Tuning a nanobody against a Burkholderiales cupin

The target was a cupin type-2 domain-containing protein from Burkholderiales, possibly one domain of a longer chain. The binder was a nanobody, a single antibody domain with three variable loops (CDRs) on a framework.

Target sequence: MDAARKQGQSGAVYDIVSRVRLVEERNYRVTQITMQGDQRSPWHVHTEIEDLFYITAGVLRITQHNPPETREIHAGESFSIQAKRPHFIEVADKRTVSFLLIQGYGQCDFNVVEDPNQPMTNGDT

Starting nanobody: QVQLQESGGGLVQAGGSLRLSCAASGSIAGFLFLTWYRQAPGKQREWVATMFRDGDTEYASSVEGRFTLSRDNAKNTVYLQMNSLKPEDTAVYYCNLQLGGKSYWGQGTQVTVSS

The predicted pose of the binder on its target:
């Protein structure tokens, strides 16, 4: 995926092993993703769509906020992230994880946000 | 670049009310969300409430039903109405704005709830 088309629009801009779009419709999409090692997404939020993860191999760790929660999702399991919840995903065990990501129903965006868990509040920045 | 100013903190008796304001110095028309956090001495900062651009709100369970977010778009200000205050609500309250891929913090405002 080339990120050059993101002039003010959302998009995935982090390094992964593979991303294969299996379905692309106006208001939902299905993507097959493989990540390994220390790969992770940035903290981000989707304003309209829900993320549904179905793990096909390995273990995915999902951390979200508002409220804070961390979950590890194993092969054969699924987990969904509601719209507007800041989150990031990572490989739980430094090996390889593969999953389907189903996104919808609505317009998919990708908004990077600052880490809500440990922002340094100096009051002067 | 946007600067945030919290105001409205103070000393109040348990059961009382305060309204905090988070006022932005520039346009926040494209904001993603605005979040209130609080930090009591010796404790980790905790999430309190979030307002999204579309007006949806989310609250921590410890404040739900007592705290209410609202906004005044003309003043680029978000308010946190805090009712039925408890001593446990004593903290410095900070607002955080996510706008344009960046995070902005205010300096905080002290809320002290006496029993």
């Amino acid at each position: 995926m080339d990120a050059a088309r993101k002039q003010g629009q959302s998009g995935a801009v982090y390094d992964i092993v593979s991303r294969v779009r299996l379905v692309e419709e106006r208001n939902y999409r299905v993507t097959q993703i493989t990540m390994q090692g220390d790969q992770r997404s940035p903290w981000h939020v989707h304003t309209e769509i829900e993320d549904l993860f179905y793990i096909t191999a390995g273990v995915l760790r999902i951390t979200q906020h508002n409220p804070p929660e961390t979950r590890e999702i194993h092969a054969g399991e699924s987990f969904s992230i509601q719209a507007k919840r800041p989150h990031f995903i990572e490989v739980a065990d430094k090996r390889t994880v593969s999953f389907l990501l189903i996104q919808g129903y609505g317009q998919c965006d990708f908004n990077v946000v600052e880490d809500p868990n440990q922002p340094m509040t100096n009051g002067d920045t | 670049q946007v600067q945030l100013q919290e105001s409205g903190g103070g000393l109040v008796q348990a059961g009382g009310s305060l309204r905090l304001s988070c006022a932005a110095s520039g346009s926040i028309a494209g904001f993603l969300f605005l979040t209130w956090y609080r930090q009591a001495p010796g404790k980790q900062r905790e999430w309190v409430a979030t307002m999204f651009r579309d007006g949806d709100t989310e609250y921590a369970s410890s404040v739900e039903g007592r705290f209410t977010l609202s906004r005044d778009n003309a003043k680029n200000t978000v308010y946190l109405q805090m009712n039925s205050l408890k001593p446990e609500d004593t903290a410095v309250y900070y607002c955080n704005l996510q706008l344009g891929g960046k995070s902005y913090w205010g300096q905080g405002t002290q809320v002290t709830v006496s029993s």

The site lay in the target's loops, around Val45, Thr47, His65 to Pro67, Lys84 and the stretch from Asn111 onward. Numbering runs sequentially along each chain and follows no antibody scheme. Every structure and binding outcome here came from a predictive model, and none was measured.

A script chose the changes, all in the nanobody. Each variant was built on and compared with the best design so far, called the baseline.

Changing Thr50 to Gln and Gln98 to His lowered predicted affinity. Thr50 in CDR2 had hydrogen-bonded to target Asn66, and Gln98 in CDR3 had rested against target Val113. A longer side chain or a rigid ring may have fitted poorly, but the variant had no reliable placement to inspect. The starting design remained the baseline.

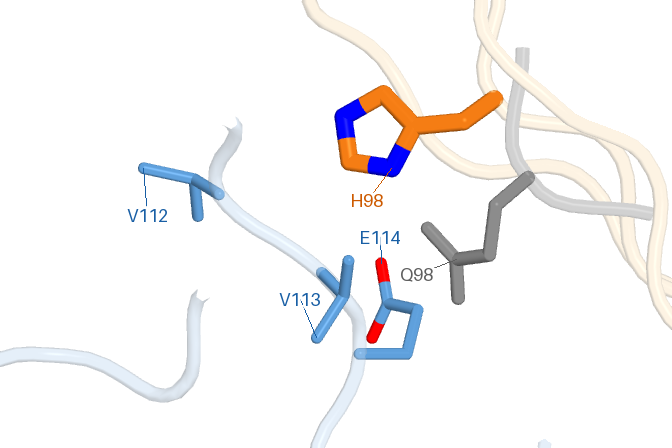
Gln98 to His near target Val112, Val113 and Glu114, with the old side chain gray, the new one orange and target residues blue. In every panel, a dashed line is a polar contact in that particular model; only those that persist from model to model count as bonds in the text.

Phe52 to Asp with Ser103 to Asn was disfavored by the calculation and dropped. Phe52 in CDR2 had lain against target Lys84, and Ser103 in CDR3 against target Glu114. Losing a ring that could cover lysine's hydrocarbon stem was a plausible cost, though the binding mode was uncertain and neither change was isolated.

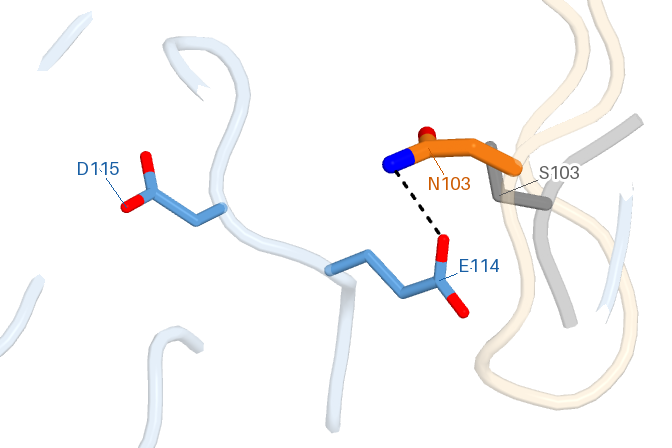
Ser103 to Asn beside target Glu114 and Asp115.

Gly101 to Asn, in CDR3, was expected to enhance affinity and became the baseline. Glycine had only grazed target Val112, while asparagine grazed target Glu114 too. Such faint contacts did not really explain the gain.

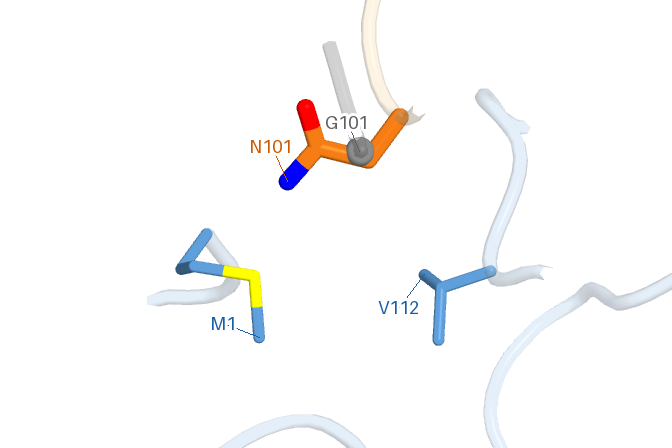
Gly101 to Asn with target Met1 and Val112.

With Ser103 to Lys, predicted affinity fell, and serine stayed. A positive side chain might seem a natural partner for target Glu114, which serine had touched, yet the model could not place this variant with confidence. Opposite charge alone was evidently not enough.

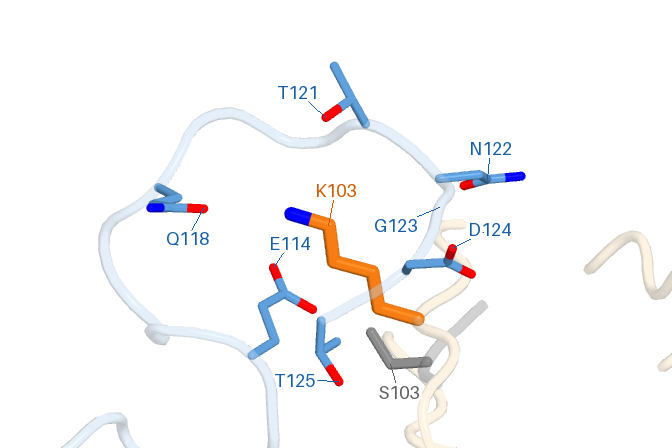
Ser103 to Lys near target Glu114, Gln118 and Thr121 to Thr125.

Thr35 to Gln, in CDR1, was inferior by the score and was discarded. The longer side chain turned a marginal contact with target Asn66 into a hydrogen bond, and nanobody Trp105 gained one to target Glu114. However, nanobody Phe33 came away from target Pro86. Exposed hydrogen bonds compete with water, so they may not have repaid the lost nonpolar contact.

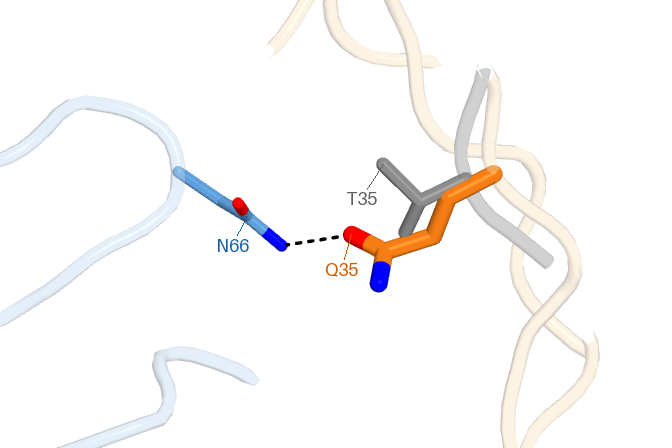
Thr35 to Gln beside target Asn66.

Phe33 to Gln sent predicted affinity sharply down. This CDR1 ring had sat against target Pro86 and Val113, both nonpolar, and with glutamine no dependable pose emerged. The single change suggested that this patch needed hydrophobic cover, and phenylalanine was retained.

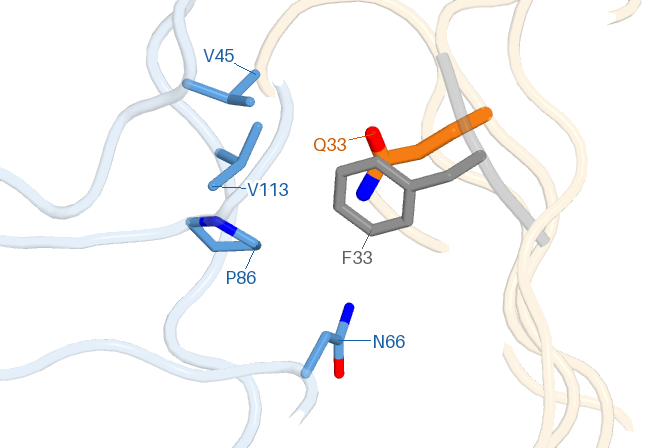
Phe33 to Gln among target Val45, Asn66, Pro86 and Val113.

Phe52 to Trp, together with a return of Asn101 to Gly, was favored by the calculation and became the baseline. The larger ring kept target Lys84 and also reached target Val45, while position 101 stayed peripheral. Nanobody Tyr37 replaced Trp47 and Thr50 as the hydrogen-bond partner of target Asn66, the Ser103 backbone bonded to target Glu114, and Gln98 left target Val113. This design differed from the start only by Trp52, so the wider aromatic surface probably accounted for its advantage.

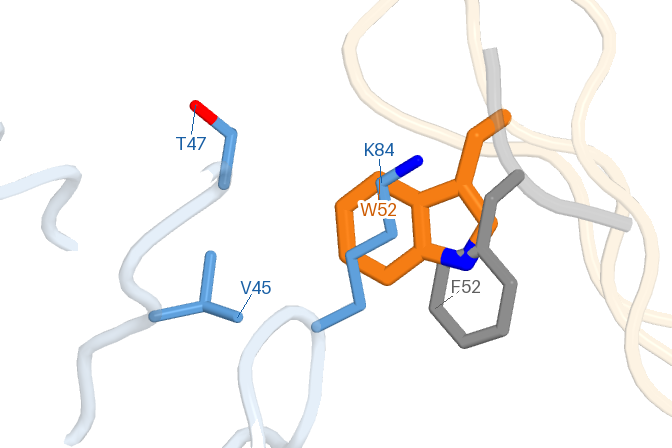
Phe52 to Trp with target Val45, Thr47 and Lys84.

Ala29 to Ser left predicted affinity essentially unchanged. Neither side chain at this CDR1 position made lasting contact with the target, so the added hydroxyl had no evident partner there. The baseline kept alanine.

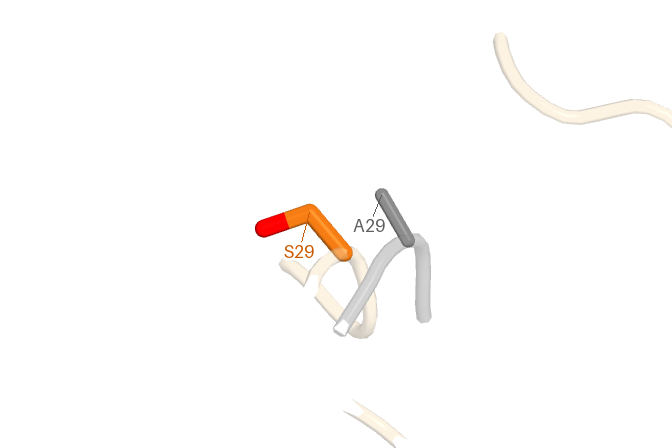
Ala29 to Ser, with no target residue close enough to draw.

Predicted affinity rose with Glu58 to Asn, which was carried forward. Both versions of this CDR2 residue only skimmed target Lys84, and the recent hydrogen bonds from nanobody Tyr37 and Ser103 disappeared. The contacts did not explain the gain, although shedding a negative charge near nanobody Asp54 and Asp56 may have helped.

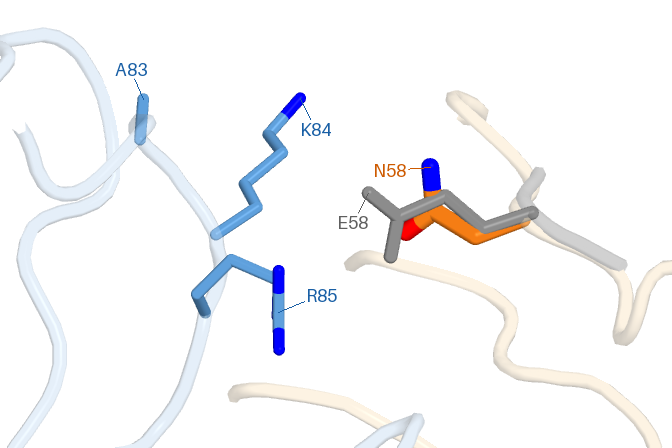
Glu58 to Asn near target Ala83, Lys84 and Arg85.

Leu32 to Asn with Asp56 to Glu was expected to reduce affinity greatly and was rejected. Leu32 in CDR1 had pressed against target Asn111, and Asp56 in CDR2 had formed a salt bridge with target Lys84. One change removed nonpolar surface and the other moved a charge outward. With no trustworthy pose, either could have been responsible.

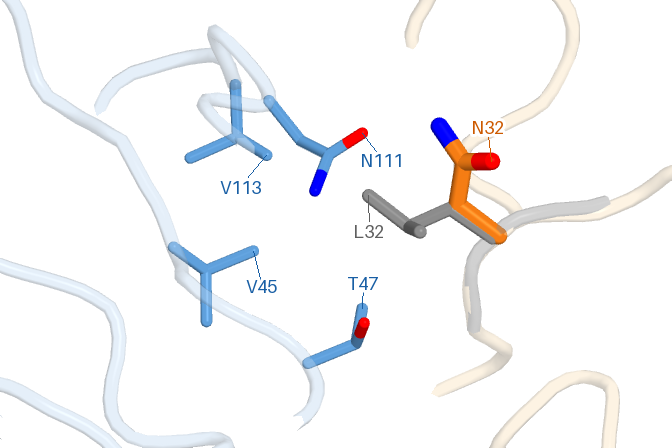
Leu32 to Asn, laid onto the earlier design's pose, with target Val45, Thr47, Asn111 and Val113.

Thr50 to Asn plus Asp54 to Asn was far inferior by the score, so the baseline stood. Position 50 remained at the fringe of target Asn66, but neutral Asn54 lost the aspartate's salt bridge to target Lys84 and hardly reached it. That lost charge pair was the likelier cause, though it was not tested alone.

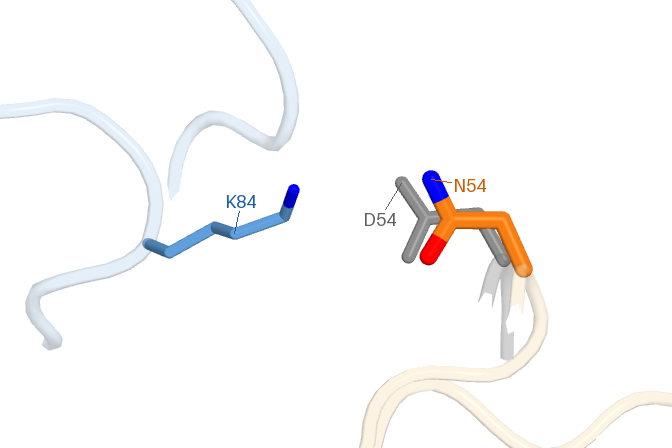
Asp54 to Asn beside target Lys84.

Leu32 to Ile and Asn58 to Tyr together brought a steep fall in predicted affinity and were not kept. Isoleucine still met target Asn111, and tyrosine made fuller contact with target Lys84 than asparagine had. These contacts offered no explanation, though isoleucine's earlier branching or tyrosine's bulk could have strained a loop.

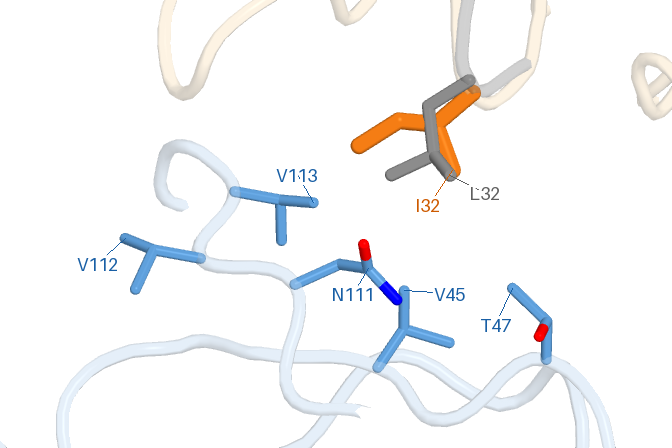
Leu32 to Ile among target Val45, Thr47 and Asn111 to Val113.

Thr35 to Val with Ser103 to Arg scored about level with the baseline, which stayed in place. Valine, like threonine, only brushed target Asn66. Arginine formed a salt bridge with target Glu114 and lay along the target's C-terminal tail, hydrogen-bonding to the backbone at Thr121, Gly123 and Asp124. Nanobody Gln98 and Gly101 also engaged target Thr125, and Gln98 bonded to the backbone of target Val112. Ordering a flexible tail, or losing the threonine hydroxyl, might have offset these additions.

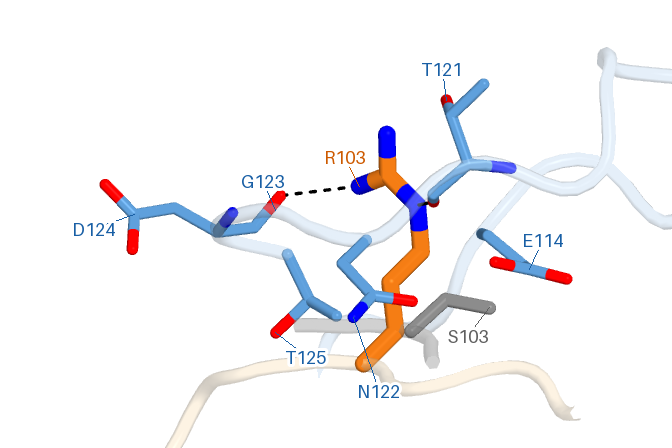
Ser103 to Arg with target Glu114 and Thr121 to Thr125.

The calculation strongly disfavored Trp52 to Glu paired with Lys102 to Ala, and both were dropped. Trp52 had covered target Val45 and Lys84, whereas Lys102 in CDR3 had scarcely met target Glu114. No convincing complex was modelled. As with aspartate earlier, an acid at 52 seemed a poor substitute for a ring, although the alanine may have contributed.

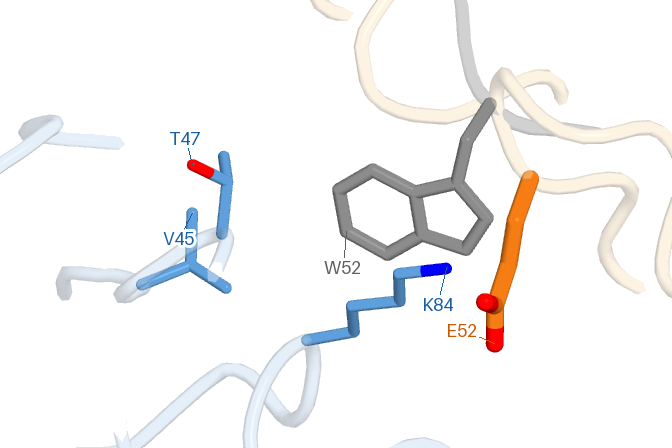
Trp52 to Glu with target Val45, Thr47 and Lys84.

Lys102 to Tyr with Ser103 to Arg raised predicted affinity and became the baseline. Tyrosine exchanged lysine's slight contact with target Glu114 for a seat against target Asn122, Gly123 and Asp124. Arginine again paired with target Glu114 and bonded to the tail backbone, its flat guanidinium group offering more hydrogen-bonding directions than the lysine tried there. Nanobody Trp52 reached target Thr47, and Gln98 engaged target Val112 and Thr125. Tyrosine may have steadied the tail, but this variant also lacked Val35, so the credit could not be assigned cleanly.

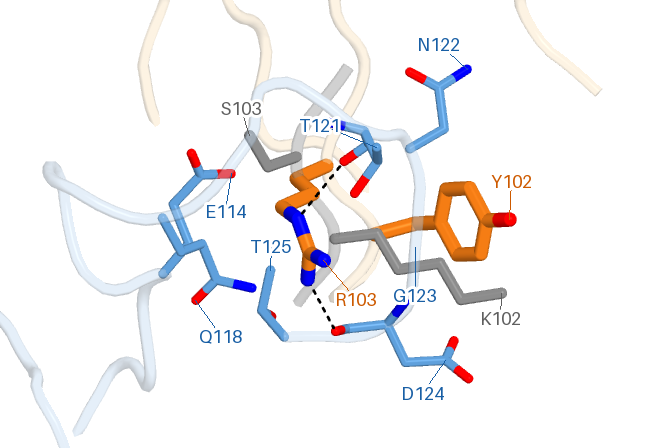
Lys102 to Tyr and Ser103 to Arg with target Glu114, Gln118 and Thr121 to Thr125.

Trp52 to Glu with Gly101 to His was expected to reduce affinity severely and was set aside. Trp52 had spanned target Val45, Thr47 and Lys84, and the Gly101 backbone had hydrogen-bonded to target Thr125. The variant's position on the target was unresolved. Losing the tryptophan was again a suspect, but histidine could also have disturbed CDR3.

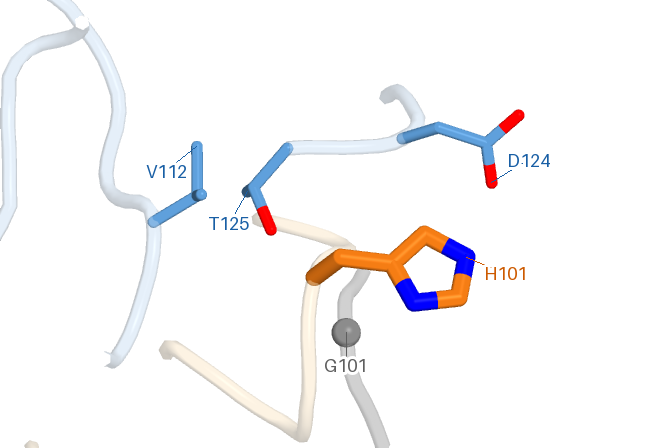
Gly101 to His, laid onto the earlier design's pose, with target Val112, Asp124 and Thr125.

Gly101 to Tyr, on its own, was much inferior by the score, and glycine stayed. The backbone bonds to target Thr125 survived, but nanobody Gln98 lost its hydrogen bond to target Val112 and its packing against target Val113 and Thr125. Asparagine had been welcome at 101 before the tail was engaged, so the problem was perhaps a bulky ring in a now closely fitted loop.

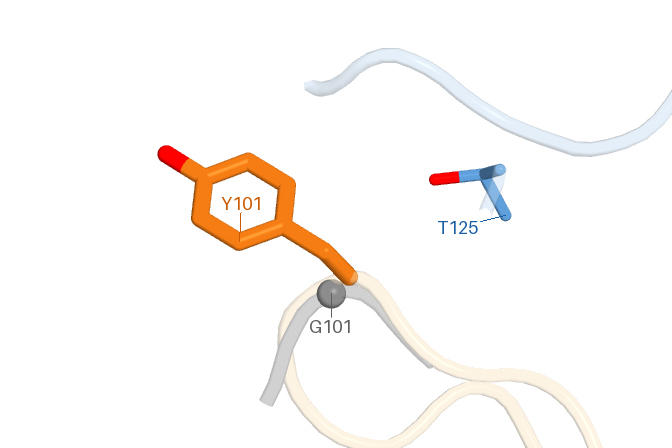
Gly101 to Tyr beside target Thr125.

Predicted affinity dropped heavily with Arg103 to Asp, so arginine was kept. Aspartate hydrogen-bonded to the backbone of target Glu114, but replaced the salt bridge with two neighboring negative charges and gave up arginine's hold on the tail. Nanobody Gln98 and Gly101 lost contacts as well. Repulsion and shorter reach probably both mattered.

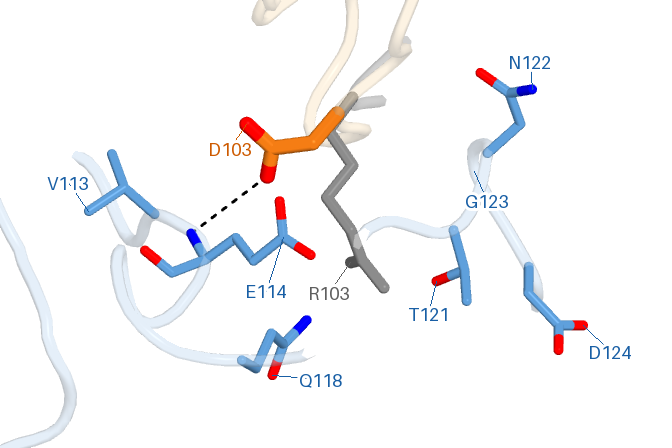
Arg103 to Asp with target Val113, Glu114, Gln118 and Thr121 to Asp124.

The best design overall carried Phe52 to Trp, Glu58 to Asn, Lys102 to Tyr and Ser103 to Arg. It was far superior to the start by the score, and its interface was modelled with confidence.

Final nanobody: QVQLQESGGGLVQAGGSLRLSCAASGSIAGFLFLTWYRQAPGKQREWVATMWRDGDTNYASSVEGRFTLSRDNAKNTVYLQMNSLKPEDTAVYYCNLQLGGYRYWGQGTQVTVSS

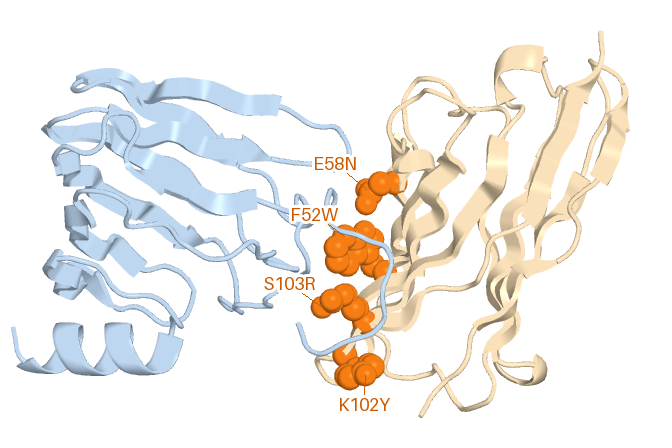
The final complex, with the target pale blue, the nanobody pale orange and side chains that differ from the start as orange spheres.

The predictions favored a binder with hydrophobic Phe33 against target Val113 and a broad aromatic, Trp52, across target Val45, Thr47 and Lys84. They also favored keeping Asp54 and Asp56 paired with that lysine and Leu32 against target Asn111, though those positions were only changed in pairs. At 58, neutral asparagine was preferred to glutamate.

In CDR3, the favored arrangement had Arg103 linking target Glu114 to the tail backbone, Tyr102 lying along the tail, and compact Gly101 holding target Thr125 while Gln98 met target Val112 and Val113. The framework supported this, with nanobody Arg45, Tyr94 and Trp105 around target Met120, Trp105 also bonded to target Glu114, and Trp47 against target Asn66 and Pro67.

The calculations argued against glutamine at 33 or 35, a large ring at 101, and aspartate or lysine at 103. Less directly, they disfavored acids at 52 and loss of the charge at 54. Extra contacts alone did not reliably raise predicted affinity, and the favored designs gained theirs while keeping aromatic cover and the salt bridges to target Lys84.